Student: How does a binder grip a surface where arginines, glutamates and a phenylalanine sit side by side? That is the problem on this NUDIX hydrolase domain-containing protein from Sinorhizobium, and the binder is a nanobody.

Target sequence: MSPDAQKVLIYATWRGSLLVFDEPDFPEIELQVPGGTIEPGESPEGAARREFFEETGLTLPDTATQFATRDFRYGKGDREICHRRHYFHVALEGEQRQT

Starting nanobody: QVQLQESGGGLVQAGGSLRLSCAVSGITFSEYPIYWYRQAPGKQRELVAIIKTDGRGIYADSAKGRFTISRDNTKNTVYLQMDNLKPEDTAVYYCNADWEGLQYWGQGTQVTVSS

This is the structural model for those sequences.
């Protein structure tokens, strides 16, 4: 079964702290990790590199690994929507951290 | 069978311009984003720009306002126009594609910016 969308999320840690940012235009949304929708022609790894770069300005290290894939299902009207999330982790080194 | 070939590098004075090309074969070019990276001696490889399938570019802060990435789907080629070059831009520039879970790299083209 194909999902309605596929997404990546990148959990980047530095000295045990998680790289996050807020969304000031949508204050009900809690702090977010870098991520977004996988686009046409992208692998999950490619999307992770792009989303991390776009949102943090940093190059995703080659040590980043996918550690989970989970399907999230929720109702919208009389349909069930399925989003497949690909979870990546990377430990950042040095001064690449951005908060 | 996927191949990427960079060209257009060279020696240029600070403030000058270069246009790099990346010729891509072995994939359906219009369906894939293409990445430009650079690597200076002794430094980690860093992402400089991405060209998405819809033609939009995403840039490193060091490149914004100076570099422009574009694609020509009729020639299966990605371009990186580099203006107002600085000595800090000196590096080998690589193009990269991600196809079926594998990354493909060109051989690189040297860019040297003299002061």
């Amino acid at each position: 079964m194909s999902p309605d969308a596929q997404k990546v999320l990148i959990y980047a840690t530095w000295r045990g702290s998680l790289l996050v940012f807020d969304e000031p235009d949508f204050p009900e949304i809690e702090l977010q990790v870098p991520g977004g929708t996988i686009e046409p022609g992208e692998s999950p790894e490619g999307a992770a590199r792009r989303e991390f770069f776009e949102e943090t300005g940093l190059t995703l290290p080659d040590t980043a690994t996918q550690f989970a894939t989970r399907d999230f299902r929720y109702g919208k009207g009389d349909r069930e929507i399925c989003h497949r999330r690909h979870y990546f982790h990377v430990a950042l080194e040095g001064e690449q951290r951005q908060t | 069978q996927v191949q990427l070939q960079e060209s257009g590098g060279g020696l240029v004075q600070a403030g000058g311009s270069l246009r790099l090309s990346c010729a891509v074969s072995g994939i359906t070019f219009s369906e894939y984003p293409i990445y430009w990276y650079r690597q200076a001696p002794g430094k980690q490889r860093e992402l400089v720009a991405i060209i998405k399938t819809d033609g939009r570019g995403i840039y490193a802060d060091s490149a914004k306002g100076r570099f422009t990435i574009s694609r020509d789907n009729t020639k299966n080629t990605v371009y990186l126009q580099m203006d107002n070059l600085k000595p800090e831009d000196t590096a080998v520039y690589y193009c990269n594609a991600d196809w079926e879970g594998l990354q493909y790299w060109g051989q690189g083209t040297q860019v040297t910016v003299s002061s």

Tutor: Burying a charge costs hydration unless a polar partner compensates, while an aromatic ring favors nonpolar company. Here a target helix presents Arg49, Arg50, Phe53 and Glu54, beside a loop carrying Glu39 and Glu42. Numbering is sequential along each chain, not by an antibody scheme. All structures and binding effects here are computed, with no binder made or measured.

Student: Each mutant is compared with the reference, the best design so far. What does N96T do in CDR3?

Tutor: Predicted affinity decreases. Binder Asn96 hydrogen-bonds to target Arg49, and with threonine the complex has no reliable modelled arrangement. The shorter side chain may not reach the arginine.

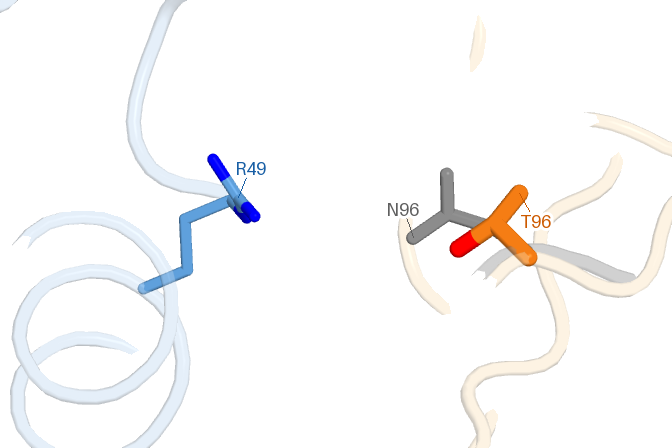
N96T beside target Arg49, with the old side chain gray, the new one orange and target residues blue. Dashes in these pictures mark polar contacts in a single prediction; the text follows the consensus of the predictions, so the two can differ.

Student: And P33Y, in CDR1?

Tutor: This mutant is predicted to bind better and becomes the reference. The proline rests against target Glu42; tyrosine keeps that contact and adds a hydrogen bond to target Glu39. That plausibly outweighs two losses: binder Tyr32's contact with target Gly41, and binder Arg45's salt bridge to target Asp62.

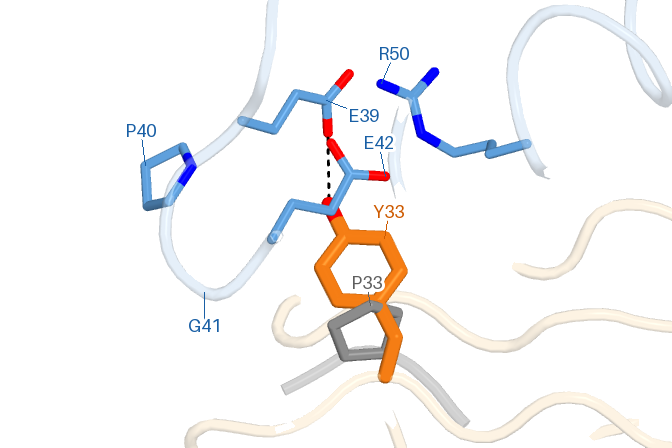
P33Y with the target's Glu39 to Glu42 loop and Arg50.

Student: What about Y35Q?

Tutor: Predicted affinity decreases sharply, with no dependable binding geometry. Binder Tyr35 lies against target Arg49 and hydrogen-bonds to the backbone of target Gly46. Glutamine can form hydrogen bonds, but offers the arginine no aromatic face.

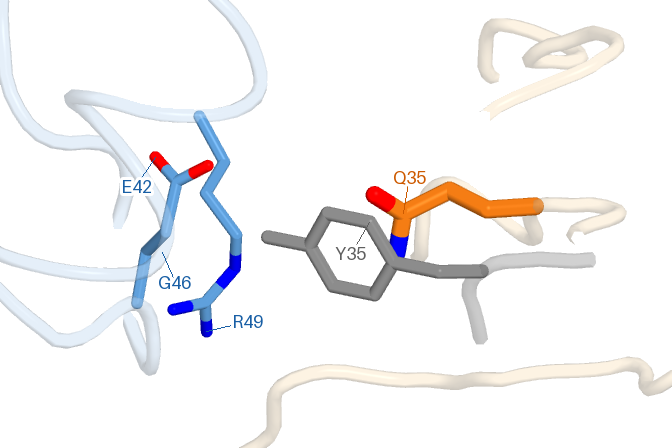
Y35Q with target Glu42, Gly46 and Arg49.

Student: How does Y35L/N96Q/G101V fare?

Tutor: It is predicted to bind far worse and finds no convincing placement. Two binder partners of target Arg49 change at once, along with Gly101, which only grazes target Ser43. Disturbing the arginine's surroundings is a likely cause, but the replacements cannot be separated.

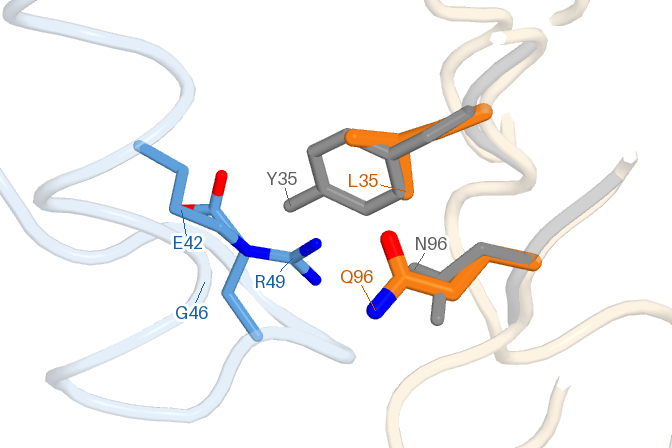
Y35L/N96Q laid onto the earlier design's pose, with target Glu42, Gly46 and Arg49.

Student: And Y33I/Y59H/G101S?

Tutor: Predicted affinity decreases. Binder Ile33 touches target Glu39, Glu42 and Arg50, but cannot make tyrosine's hydrogen bond to Glu39. Binder positions 59 and 101 stay marginal, so the missing hydroxyl is a reasonable suspect.

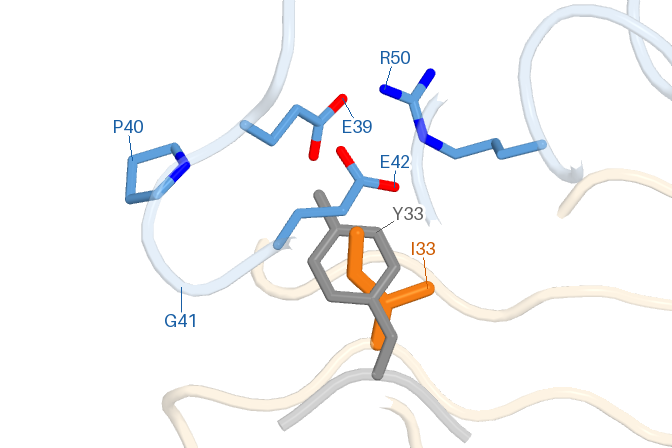
Y33I with the target's Glu39 to Glu42 loop and Arg50.

Student: What does Y32K bring?

Tutor: Predicted affinity is essentially unchanged, so the reference stays. Binder Tyr32 has no lasting contact, whereas lysine hydrogen-bonds to the backbone of target Pro40. Binder Arg45 regains target Asp62, but Tyr33 loses its bond to target Glu39, and binder Lys52 trades that glutamate for Glu54. The exchanges seem to cancel.

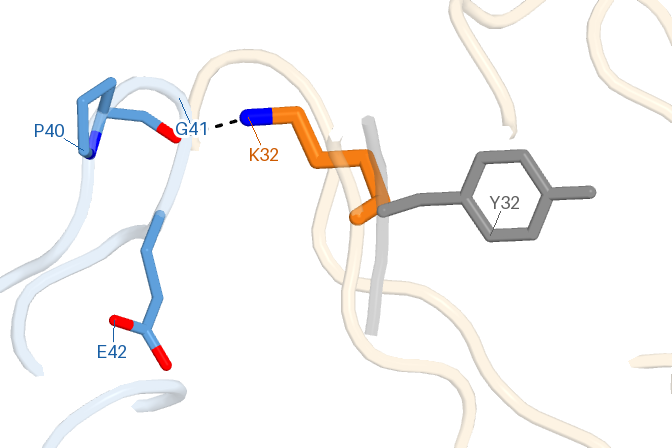
Y32K with target Pro40, Gly41 and Glu42, the old binder laid onto the new pose.

Student: What happens with Y33V/Y59R/G101L?

Tutor: A large decrease in predicted affinity, and no trustworthy model of the complex. Valine cannot supply binder Tyr33's hydrogen bond to target Glu39. The arginine and leucine, replacing residues that skim target Phe53 and Ser43, may also contribute.

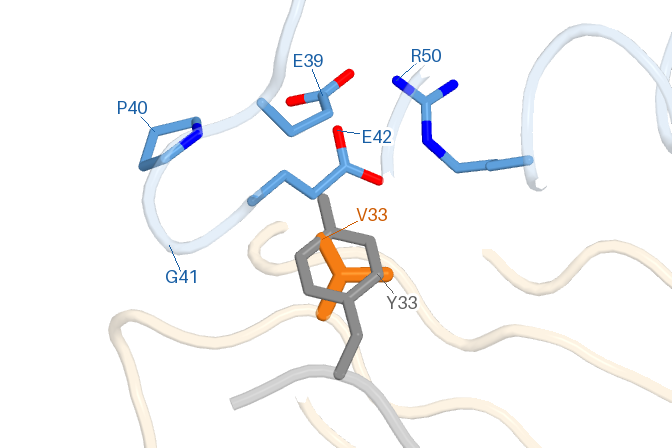
Y33V with the target's Glu39 to Glu42 loop and Arg50.

Student: And T28I/Y32K/I34M, all in CDR1?

Tutor: Predicted affinity increases, making this the reference. Binder Lys32 settles against target Gly41, and Tyr33 gains a backbone-to-backbone hydrogen bond with that glycine. Binder Tyr35 loses its bond to target Gly46, while Lys52 no longer sits close to the like charge of target Arg50. Binder positions 28 and 34 make no sustained contact, yet Y32K alone is neutral, so they may help by shaping the loop.

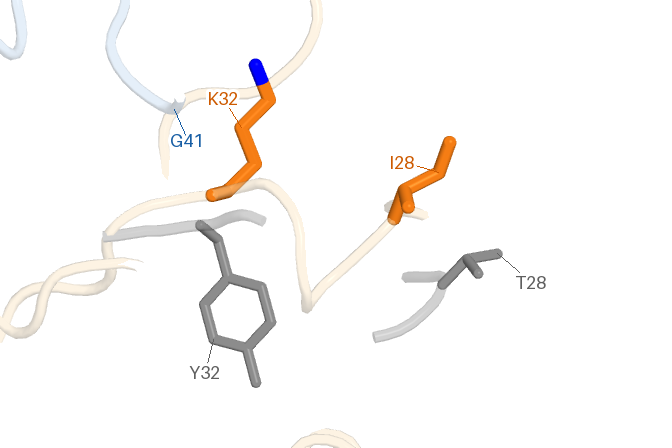
T28I/Y32K with target Gly41.

Student: Where does K32G/I50H/Y59H land?

Tutor: It is predicted to bind much worse, and its docking is uncertain. Binder Ile50, in CDR2, nestles against target Arg50 and Phe53, where polar histidine may fit poorly. Glycine also removes the side chain beside target Gly41, so no single cause stands out.

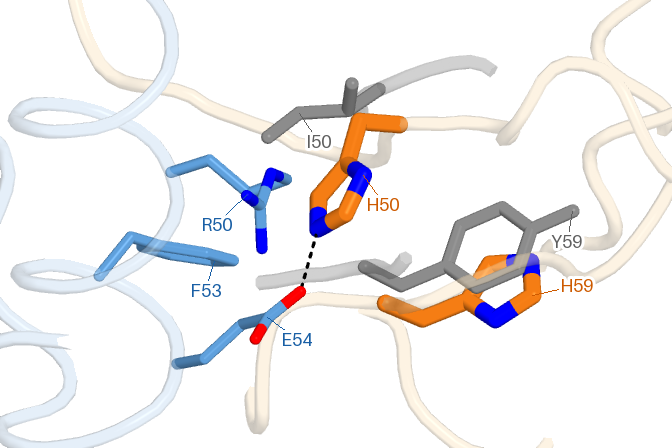
I50H/Y59H with target Arg50, Phe53 and Glu54.

Student: What about K32Y/Y33P/W99D?

Tutor: Predicted affinity decreases. Binder Pro33 touches only target Gly41, giving up tyrosine's hydrogen bonds and its contacts with target Glu42 and Arg50. Binder Tyr32 hardly reaches Gly41, and position 99 stays clear of the target. Retreat from the acidic loop probably explains the drop.

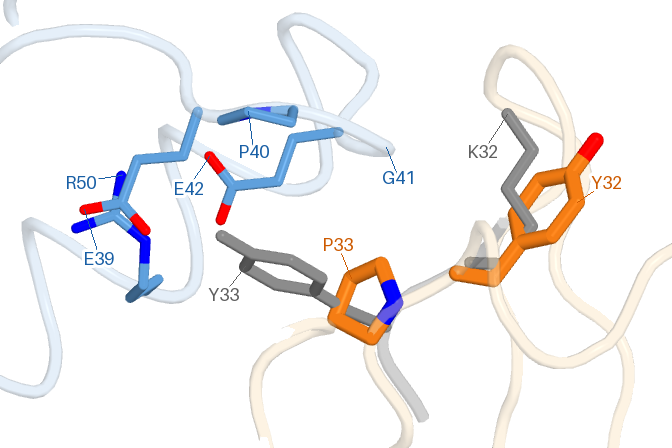
K32Y/Y33P with the target's Glu39 to Glu42 loop and Arg50.

Student: And I50P alone?

Tutor: The mutant is predicted to bind far worse. Proline keeps target Phe53 but loses Arg50, and target Arg49 loses both binder Tyr35's contact and Asp98's salt bridge. Proline lacks a backbone NH and may distort the strand, which could explain why the damage spreads.

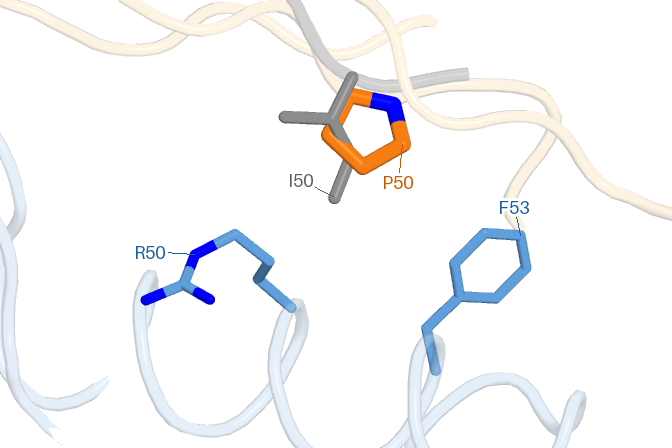
I50P with target Arg50 and Phe53.

Student: How about K32Q/I58G/Y59R?

Tutor: Predicted affinity decreases steeply, leaving no credible bound arrangement. Binder Ile58 spans target Arg50, Phe53 and Glu54, and glycine has no side chain to cover them. That likely matters, though the other replacements are not tested separately.

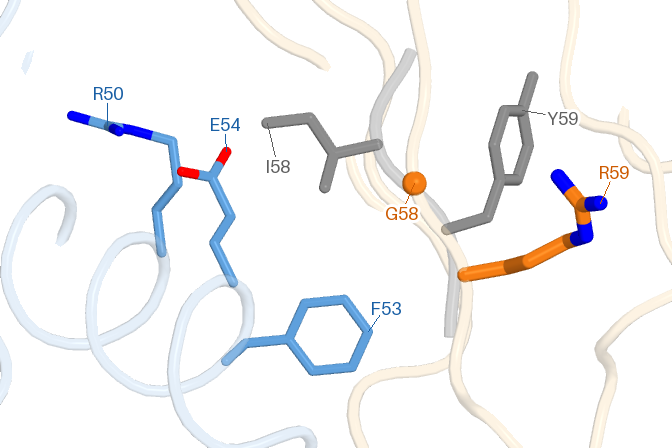
I58G/Y59R with target Arg50, Phe53 and Glu54.

Student: What is the result for T53R/Y59F/N96T?

Tutor: It is predicted to bind worse. Binder Arg53 only brushes target Pro40, and Phe59 stays peripheral. Binder Thr96 lacks asparagine's hydrogen bond to target Arg49, and binder Tyr35 and Tyr37 let go of that arginine too. This agrees with the decrease for N96T alone.

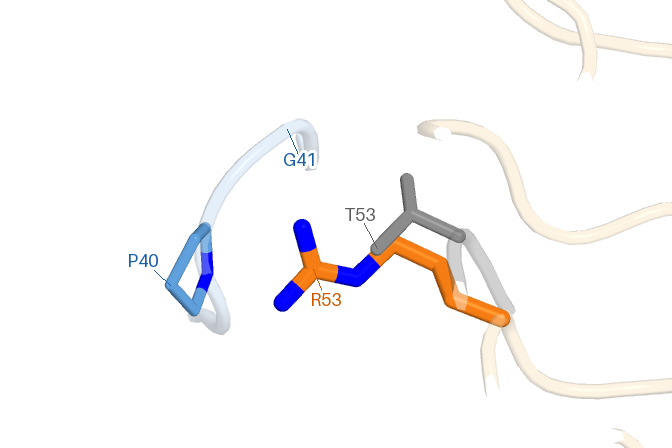
T53R with target Pro40 and Gly41.

Student: And I58Y?

Tutor: Predicted affinity decreases greatly. Tyrosine touches only target Glu54, losing isoleucine's contacts with Arg50 and Phe53. The long, flat ring apparently cannot sit where a compact branched side chain does.

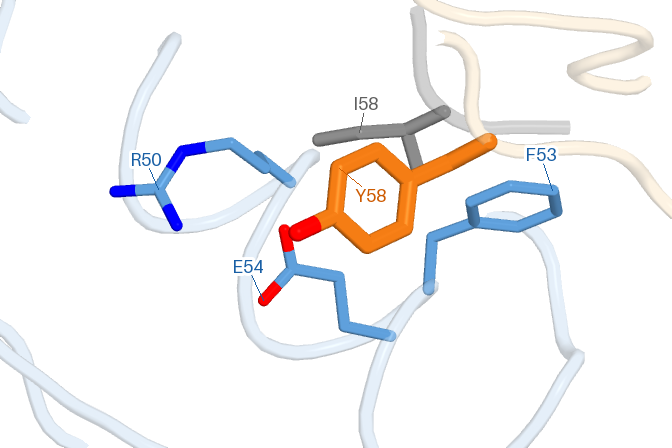
I58Y with target Arg50, Phe53 and Glu54.

Student: What does tyrosine do in N96Y?

Tutor: That mutant is predicted to bind worse. The ring leans on target Arg49 in place of asparagine's hydrogen bond, while binder Tyr35, Asp98 and Gln103 lose their contact, salt bridge and hydrogen bond to it, respectively. One bulky neighbor seems to displace several partners.

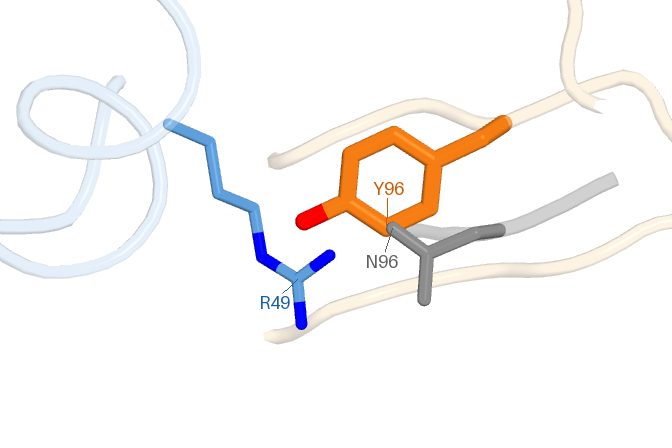
N96Y with target Arg49.

Student: And K32N/I58V/L102V?

Tutor: Predicted affinity holds about level, and the reference stands. Binder Val58 keeps target Phe53 and Glu54, though not Arg50. Binder Asn32 has little contact with target Gly41, Tyr33 loses its backbone bond there, and position 102 stays off the interface. A smaller branched residue seems tolerable at 58, at least in this combination.

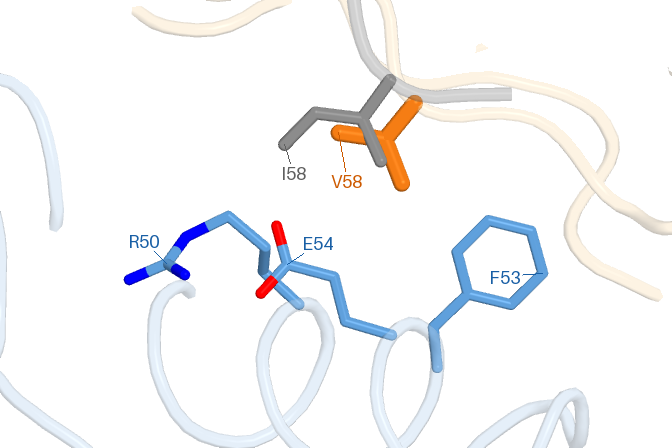
I58V with target Arg50, Phe53 and Glu54.

Student: What follows from E31Y?

Tutor: Predicted affinity decreases. Binder position 31 is peripheral either way, skimming target Gly41 before and Pro40 after. However, binder Tyr33 loses its backbone bond to Gly41 and Asp98 its salt bridge to target Arg49, which suggests an indirect effect.

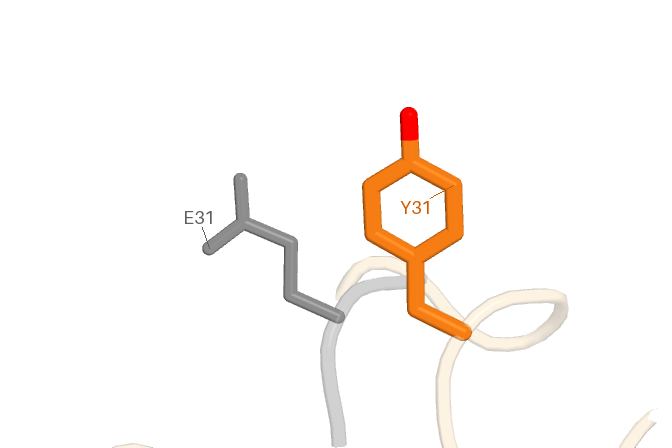
E31Y, with no target residue close enough to draw.

Student: How does Y33V/Y35T/Y59H compare?

Tutor: It is predicted to bind much worse. Binder Val33 retains only target Arg50, Thr35 no longer reaches target Arg49, and binder Asn96 loses its bond to that arginine. His59 remains marginal. Binder Lys52 gains a salt bridge to target Glu54, apparently too little to offset removing both CDR1 rings.

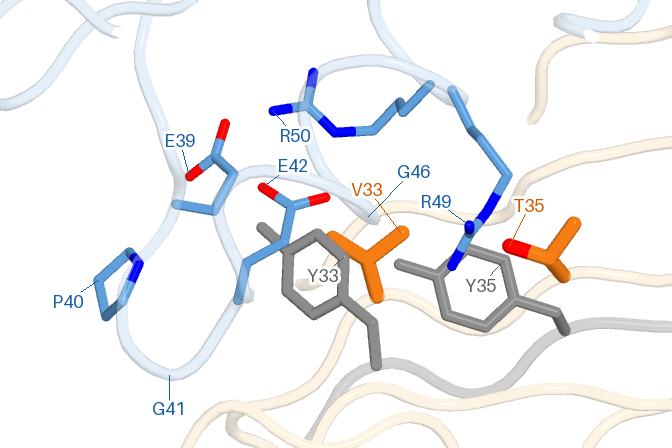
Y33V/Y35T with the target's Glu39 to Glu42 loop, Gly46, Arg49 and Arg50.

Student: And W99D by itself?

Tutor: Predicted affinity increases, and this becomes the reference. Neither tryptophan nor aspartate holds onto the target, and binder Tyr33 even loses its contacts with target Gly41, so contacts do not explain the gain. The result does suggest that the other replacements cause the decrease in K32Y/Y33P/W99D.

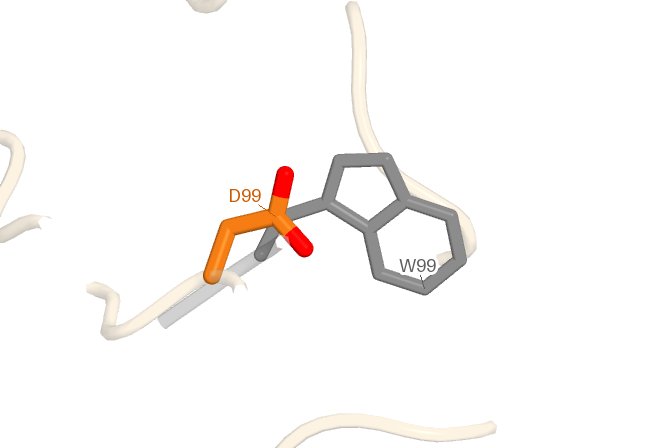
W99D, with no target residue close enough to draw.

Student: Which design is best overall?

Tutor: That one, carrying T28I/Y32K/P33Y/I34M/W99D. It is predicted to bind far better than the start, with moderate confidence in the modelled interface.

Final nanobody: QVQLQESGGGLVQAGGSLRLSCAVSGIIFSEKYMYWYRQAPGKQRELVAIIKTDGRGIYADSAKGRFTISRDNTKNTVYLQMDNLKPEDTAVYYCNADDEGLQYWGQGTQVTVSS

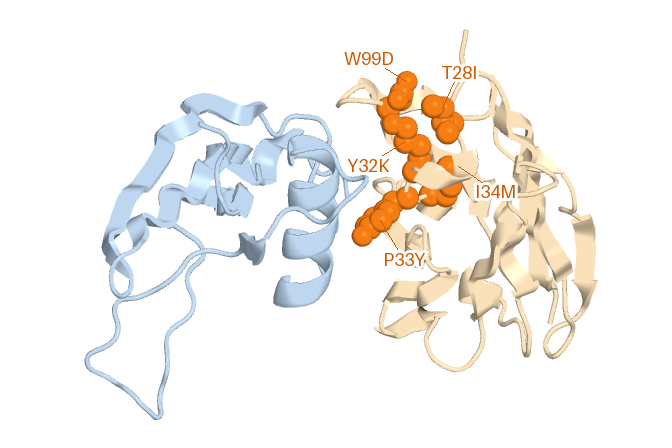
The whole final complex, target pale blue and binder pale orange, with side chains that differ from the start as orange spheres.

Student: So what does this target want from a binder?

Tutor: The predictions favor surrounding target Arg49 with binder Tyr35's ring, hydrogen bonds from Tyr37, Asn96 and Gln103, and a salt bridge from Asp98. For target Phe53, they favor compact nonpolar cover from binder Leu47, Ile50, Ala60 and isoleucine, or perhaps valine, at 58. At the acidic loop, they favor binder Tyr33 hydrogen-bonding to target Glu39, with binder Lys52 supplying an opposite charge. Away from direct contact, aspartate is preferred to tryptophan at binder position 99.

They disfavor removing the binder's rings at 33 or 35, proline at 50, tyrosine at 31 or 58, and threonine or tyrosine at 96. An added contact is not expected to help if it costs the network around target Arg49.